The target is a methionine–tRNA ligase sequence from a Candidatus Bathyarchaeota archaeon, possibly a single domain of the enzyme. Its site consists mainly of loops and strands that mix charged, aromatic and aliphatic side chains.

Target sequence: MRKGKSKIQKRRSQNKNPEAWNTFPSKRGNIQNKNRIEGENVAEISFKEFQKLDMRVGKVLEAEHIPGSRNLIRMIVDFGTEKRQAVAGLLQWYKPEELVGKKYAFLLNLERRKFMGVESQCMILAAEDNEGNVVALQPEKDIAVGSKIH

The binder is an antibody Fv, with heavy (HC) and light (LC) variable domains numbered sequentially along each chain.

Starting design: VH: QVQLVQSGAEVKKPGASVKVSCRASGYTITKFSISWVRQAPGQGLEWMGWINPFSDLTDYSQKLQGRVTMTTDTSTNTVYMELRTLQSDDTAVYYCARDGRPLSPLSVLAAMAVWGQGTTVTVSS VL: DVVMTQSPLSLPVTLGQPASISCRSSQSLLDIYDNISLNWFQQGPGQSPRRLIYKVSNRDSGVPDRFSGSGSGTDFTLKISRVEAEDVGVYYCMQDVQSPDTFGGGTKVEIK

Predicted structure:
Amino acid sequence: MRKGKSKIQKRRSQNKNPEAWNTFPSKRGNIQNKNRIEGENVAEISFKEFQKLDMRVGKVLEAEHIPGSRNLIRMIVDFGTEKRQAVAGLLQWYKPEELVGKKYAFLLNLERRKFMGVESQCMILAAEDNEGNVVALQPEKDIAVGSKIH
Amino acid sequence: QVQLVQSGAEVKKPGASVKVSCRASGYTITKFSISWVRQAPGQGLEWMGWINPFSDLTDYSQKLQGRVTMTTDTSTNTVYMELRTLQSDDTAVYYCARDGRPLSPLSVLAAMAVWGQGTTVTVSS
Amino acid sequence: DVVMTQSPLSLPVTLGQPASISCRSSQSLLDIYDNISLNWFQQGPGQSPRRLIYKVSNRDSGVPDRFSGSGSGTDFTLKISRVEAEDVGVYYCMQDVQSPDTFGGGTKVEIK
């Protein structure tokens, strides 16, 4: 019999940090019962962890509905030193043309993915309330394209 | 309270059309898409299509393309589904359901959380 | 189209015993936000469908904790830890990550 499943030897299957990828070490507490539906306590992160996010102000140069999709808008976004493509499920609240020419907050360093053949290279940040309102986030005052957000 | 209230049961002859209404209360209809789902007697759920009341974008199941039209009346907070050229196998209960995609893992606005009460449409000669 | 395959089609269970319903998708259900858009619905006799579980494992408000959802990749499961008389009905899985929305064929749960 095997082996490798090493469930036995893996009673302590450590190789990786099961608690680290699944729970916080400090809480025995109930990762499984920390219901997302209840949406309560979110673990704190360090400033160093927050600093890993590459967030910048970007200006939308182009926007269009992705054909065949229910809600996806493709955008080309100018960050000054580079341009990136974004894909966002905003069609329920935004017509593509109203995004063009405006500056929004973006996260740039998410893992890239393709949606309906379109690669998403950054993500527009938006707020959602409990009533179904969704708004994309803009700088309150004018600021240079590519300005870092922190 | 978010609710979807549908129009009453209808009896139709083959070749006729039916138009079912779905009136929303507790929210503004343009903030979410509406899907229509039907269920023939003793059968499973069949998605018919959806409408985005904000953009008027629609998408219909291929089986029904050409026979179905979905529209919005924002002044009455209502969407409509019209099915034309009815045949006996269109006999079903027709449901509207509020549809939408969450923007994040924490959003509770996932699809089809709110359903109408259903509208029975009977097609018989 | 994404095909959703449920099993079993009929599930007679003894009151108080567990029940398990399987759903398999023909392709990934990940959306652009890394949500897995797999939902479970319950339909009692003569009633509208009622959402039980969204995004694989999140119970809707008012759904008893004896219901749980799990799964990854293309394989998903709905479990009822102790079946009660009120649980009879037809259960459907559904994906809404790609148009058209597609439902599994349903699993009829009955008390035997």

All structures and effects come from comparing computationally predicted interfaces, and none is measured. Each candidate is made from, and judged against, the best design so far, called the parent.

The first candidate combines W50E and N52L in HC CDR2. Trp50 rests against target Arg70, while Asn52 hydrogen-bonds to target Gln92 and the Leu91 backbone. The predicted result is weaker binding, and the parent is kept. Glu50 forms a salt bridge with Arg70 and Leu52 contacts Leu91, but the pose shifts and HC Thr30 and Ser33 lose their bonds to Gln92. Arg70 already has acidic partners in HC Asp99 and LC Asp101, so another may add too little to offset the losses.

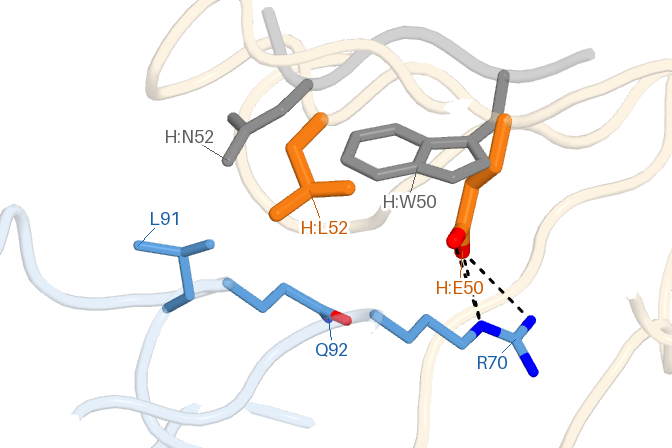
HC W50E and N52L with target Arg70, Leu91 and Gln92; in close-ups, old side chains are gray, new ones orange and target residues blue. Dashes in these pictures mark polar contacts in a single prediction; the text goes by what most predictions agree on, which may be fewer bonds.

R101Q and L103F alter HC CDR3, where Arg101 grazes target Asn71 and Trp93, and Leu103 grazes target Gly89 and Glu128. In a word, the predicted effect is neutral, and neither is retained. Phe103 settles against target Ala126 and Val134, while Gln101 stays peripheral. The new hydrophobic contact may be cancelled by the loss of backbone hydrogen bonds from HC Asn52 to target Leu91 and from LC Tyr33 to target Gly89.

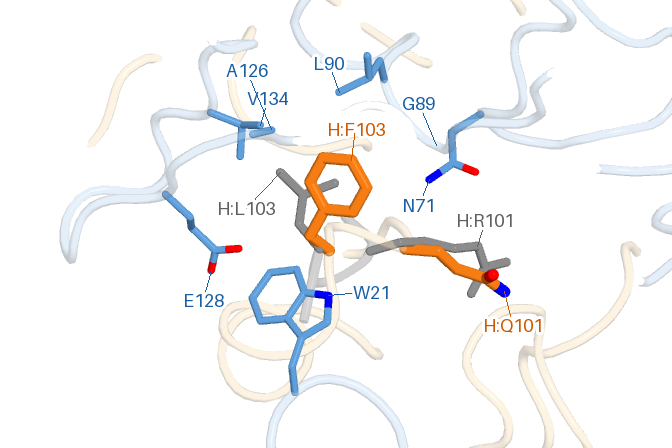
HC R101Q and L103F with target residues including Asn71, Ala126 and Val134.

HC F54Y adds a hydroxyl to a CDR2 ring that lies along target Gln92, Trp93, Tyr94 and Lys95. This variant is predicted to bind much like the parent, which stands. Tyr54 keeps most of that packing and hydrogen-bonds to target Glu98. An exposed hydrogen bond competes with water, which may explain the lack of gain.

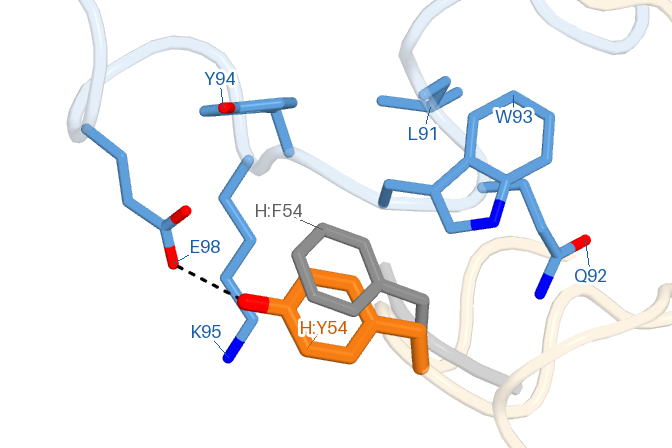
HC F54Y with target Leu91 to Lys95 and Glu98, the old binder overlaid on the new pose.

LC D60G removes an acidic CDR2 side chain that has no stable contact with the target. It appears to leave predicted affinity intact and is not adopted. Gly60 makes no lasting contact either, consistent with a position outside the interface.

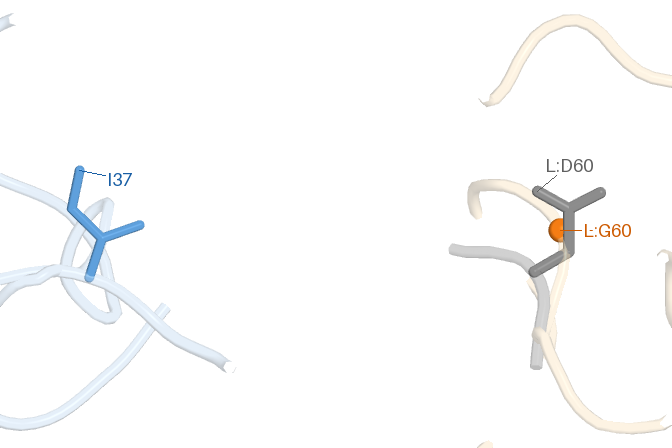
LC D60G with target Ile37.

HC F32V shrinks a CDR1 residue that only brushes target Gln92. The prediction classes it as affinity-neutral, so Phe32 stays. Val32 is equally marginal. HC Thr30 and Ser33 lose their hydrogen bonds to Gln92 while HC Arg101 gains one, suggesting that this target residue can change partners.

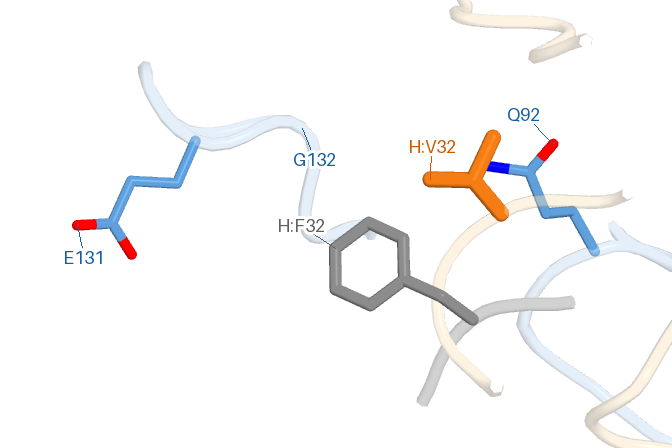
HC F32V with target Gln92, Glu131 and Gly132.

LC I32L and S57L are tested together. Ile32, in CDR1, sits against target Leu72, Val87 and Phe115, whereas Ser57, in CDR2, has no persistent contact. The modelled result is about the same binding, and the parent is unchanged. Leu32 retains only Phe115, and Leu57 remains off the target. The contacts do not explain why the reduced packing costs so little.

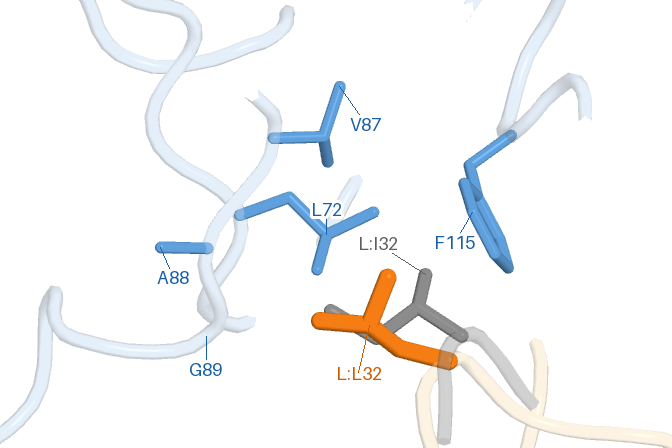
LC I32L with target Leu72, Val87, Ala88, Gly89 and Phe115.

HC T30I and L57E replace a CDR1 threonine with a backbone hydrogen bond to target Gln92 and a CDR2 leucine that leans on target His65. The computed verdict is much worse, and the pair is discarded. No reliable pose emerges. Placing a charge where leucine packs could be costly, but the effect cannot be separated from that of T30I.

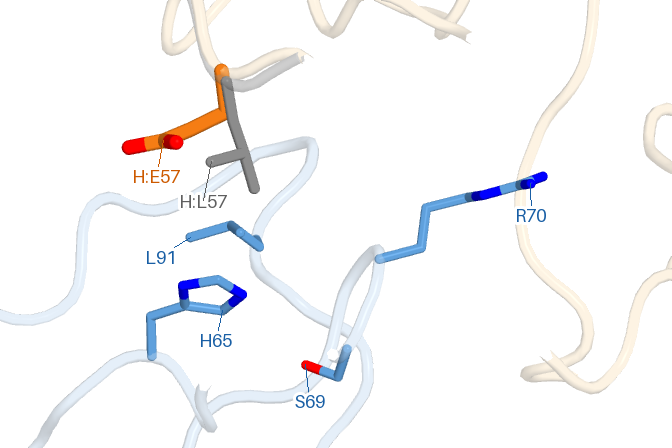
HC L57E overlaid on the parent's pose, with target His65, Ser69, Arg70 and Leu91.

The next candidate carries HC N52D and S107T. Asn52 bonds to target Gln92 and the Leu91 backbone, and Ser107, in CDR3, lies at the edge of target Glu128. It is predicted to be a far weaker binder than the parent and is dropped. The model cannot place it with confidence. Aspartate lacks asparagine's hydrogen-bond donor and brings a charge close to the target backbone, a plausible cause, although S107T may contribute.

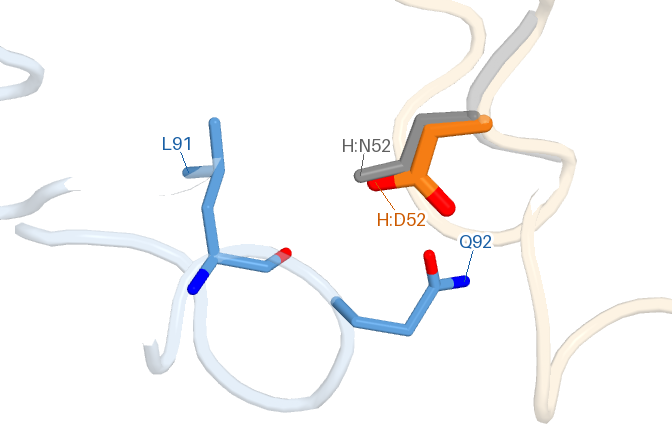
HC N52D overlaid on the parent's pose, with target Leu91 and Gln92.

HC R101W puts a large aromatic group in place of the arginine that skims target Asn71 and Trp93. Predicted affinity seems unaffected, and Arg101 stays. Trp101 only skims target Asn71 and Gly89, although HC Leu103 and Leu109 gain some packing. As with glutamine, the position appears tolerant because it is hardly engaged in this parent.

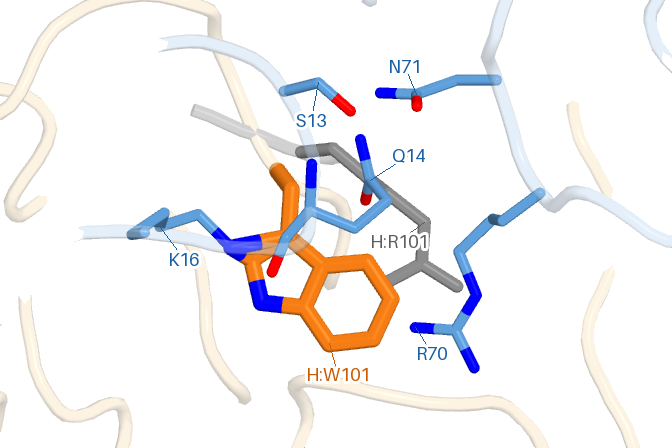
HC R101W with target residues including Arg70 and Asn71.

L103K and S104G change adjacent HC CDR3 residues. Leu103 has glancing contact with target Gly89 and Glu128, and Ser104 has no stable partner. The pair is classed as affinity-enhancing in the prediction and becomes the parent. In a shifted pose, Lys103 reaches target Ser26 and forms a salt bridge with target Glu38, while Gly104 brushes Glu128. HC Ser35 now bonds to target Arg70, and HC Leu57 and Leu106 meet target Leu91 and Trp93, respectively, though HC Ser33 and Asn52 give up bonds to Gln92. The new charge, glycine's flexibility or both may help the loop settle.

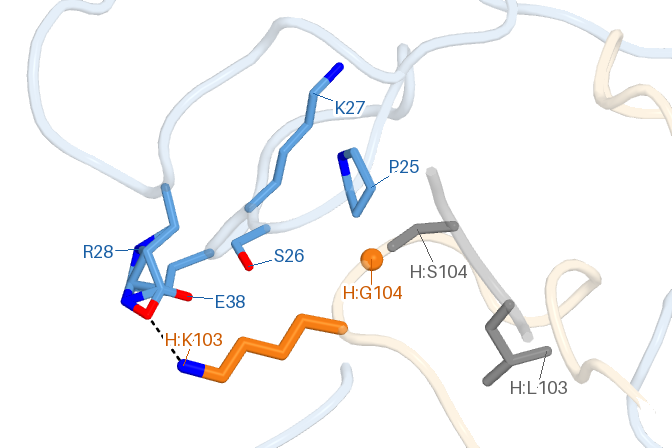
HC L103K and S104G with target Pro25 to Arg28 and Glu38, the old binder overlaid on the new pose.

HC F32G removes the ring that still just reaches target Gln92. The outcome is no clear change in predicted binding, and the mutation is not kept. Gly32 remains marginal. HC Thr30 and Lys31 lose backbone bonds to Gln92, while HC Leu106 gains one to target Glu128. Together with F32V, this suggests that the ring contributes little.

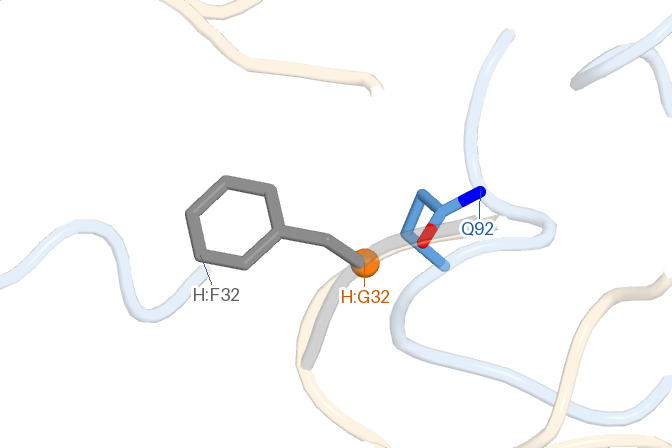
HC F32G with target Gln92.

HC N52I and S55Y modify CDR2, where Asn52 now lightly touches target Leu91 and Gln92, and Ser55 lightly touches target Lys95. In short, the prediction is far worse, and the parent stands. No dependable pose is found. Tyrosine may crowd the target, or isoleucine may distort the loop. Every Asn52 replacement fares poorly even though its contacts vary, hinting at a structural role, but each comes with a second mutation.

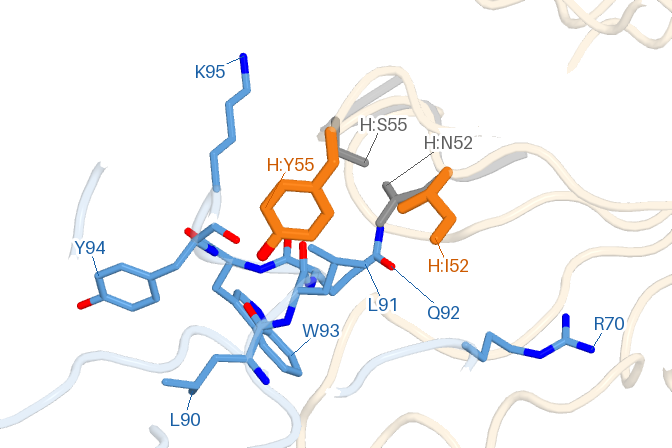
HC N52I and S55Y overlaid on the parent's pose, with target Arg70 and Leu90 to Lys95.

HC L106A is paired with LC V97I, each in its chain's CDR3. Leu106 contacts target Trp93, Glu128 and Val134, and Val97 grazes target Phe115. This variant is a stronger predicted binder than the parent and replaces it. Ala106 keeps the Trp93 contact and makes a backbone hydrogen bond to Glu128. Ile97 brushes target Gly68 and Phe115, and LC Gln98 takes over packing on Phe115 from LC Ile32. The smaller HC side chain may let the backbone approach more closely, though neither mutation is isolated.

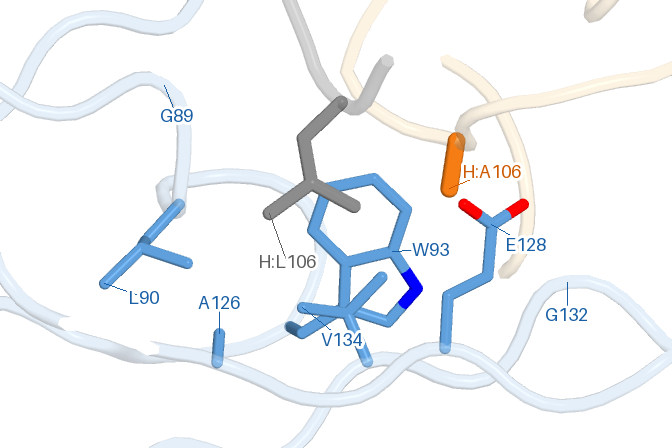
HC L106A with target residues including Trp93, Glu128 and Val134.

HC F54W enlarges the ring lying along target Gln92 to Lys95, and LC D96P replaces a CDR3 residue at the fringe of target Arg70. The pair appears to diminish predicted affinity sharply and is set aside. The complex has no trustworthy pose. Tryptophan may be too large for a surface that accepts tyrosine, or proline may deform LC CDR3.

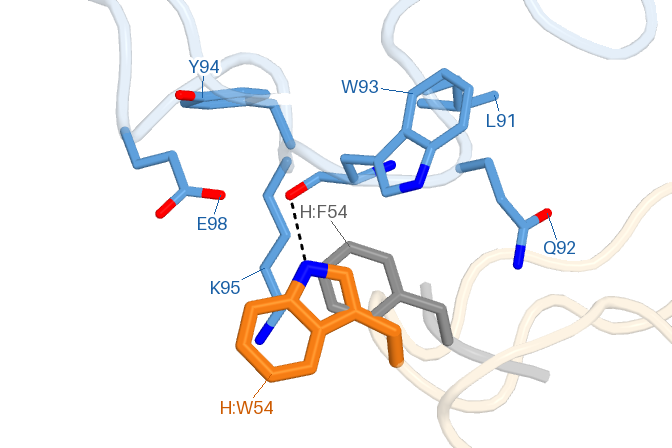
HC F54W with target Leu91 to Lys95 and Glu98.

HC S55A removes the hydroxyl from the CDR2 serine that brushes target Lys95. It is classed as enhancing computed affinity and is carried forward. Ala55 packs against target Leu91, with no other contact changes. A small nonpolar side chain probably suits this leucine, adding contact without the bulk of tyrosine.

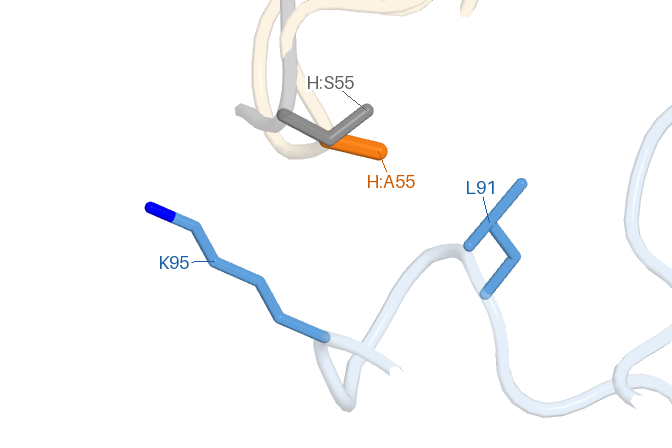
HC S55A with target Leu91 and Lys95.

HC G104N accompanies LC Y33S. Gly104 just reaches target Glu128, while Tyr33, in CDR1, packs against target Met1, Gly89 and Met123 and hydrogen-bonds to the Met1 and Gly89 backbones. The predicted result is much weaker binding, so the parent is retained. Neither new residue holds a steady contact. HC Arg101 loses its salt bridge with Glu128, and HC Ala106 loses its hold on Trp93 and Glu128. Removal of the tyrosine is a likely cause, but replacing glycine may also disturb HC CDR3.

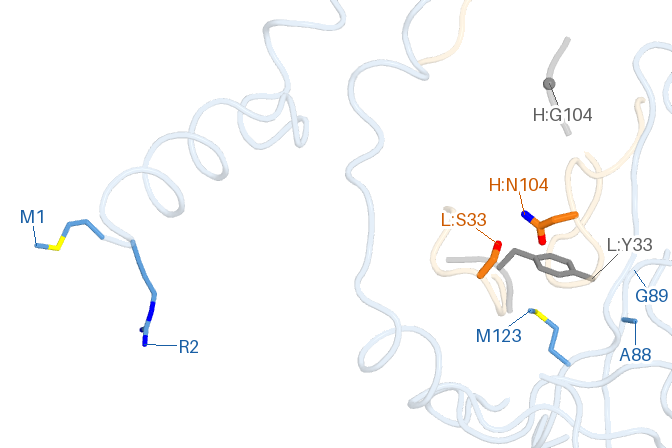
LC Y33S and HC G104N with target Met1, Arg2, Ala88, Gly89 and Met123.

The best design carries HC S55A, L103K, S104G and L106A with LC V97I. It is predicted to bind far better than the starting design, with a confidently modelled interface.

Final design: VH: QVQLVQSGAEVKKPGASVKVSCRASGYTITKFSISWVRQAPGQGLEWMGWINPFADLTDYSQKLQGRVTMTTDTSTNTVYMELRTLQSDDTAVYYCARDGRPKGPASVLAAMAVWGQGTTVTVSS VL: DVVMTQSPLSLPVTLGQPASISCRSSQSLLDIYDNISLNWFQQGPGQSPRRLIYKVSNRDSGVPDRFSGSGSGTDFTLKISRVEAEDVGVYYCMQDIQSPDTFGGGTKVEIK

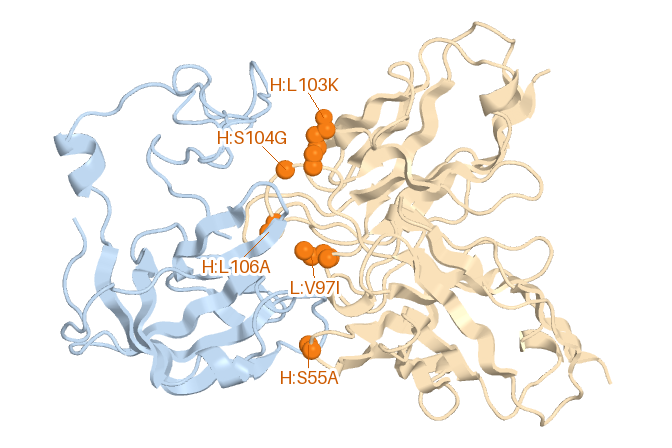
The final complex, with the target pale blue, the binder pale orange and side chains that differ from the start as orange spheres.

The predictions favor a binder that surrounds target Arg70 with acidic HC Asp99 and LC Asp101, aromatic HC Trp50 and polar HC Ser35. Further salt bridges join LC Asp34 to target Arg113 and HC Arg101 to target Glu128. The target stretch from Leu91 to Lys95 suits phenylalanine or tyrosine at HC 54, leucine at HC 57 and alanine at HC 55. On the LC, Tyr33 supplies a ring and hydrogen bonds near target Gly89, Ile32 covers target Leu72 and Val87, and Ile97 and Gln98 meet target Phe115. In HC CDR3, the favored combination is lysine at 103 with small residues at 104 and 106, although the Lys103 salt bridge is not among the final design's main contacts.

Changes at HC 32 and LC 60 bring no predicted benefit. The predictions argue against replacing HC Asn52 or LC Tyr33, adding acid at HC 50 or 57, placing bulkier rings at HC 54 or 55, and introducing proline at LC 96, though each of these cautions rests on paired mutations.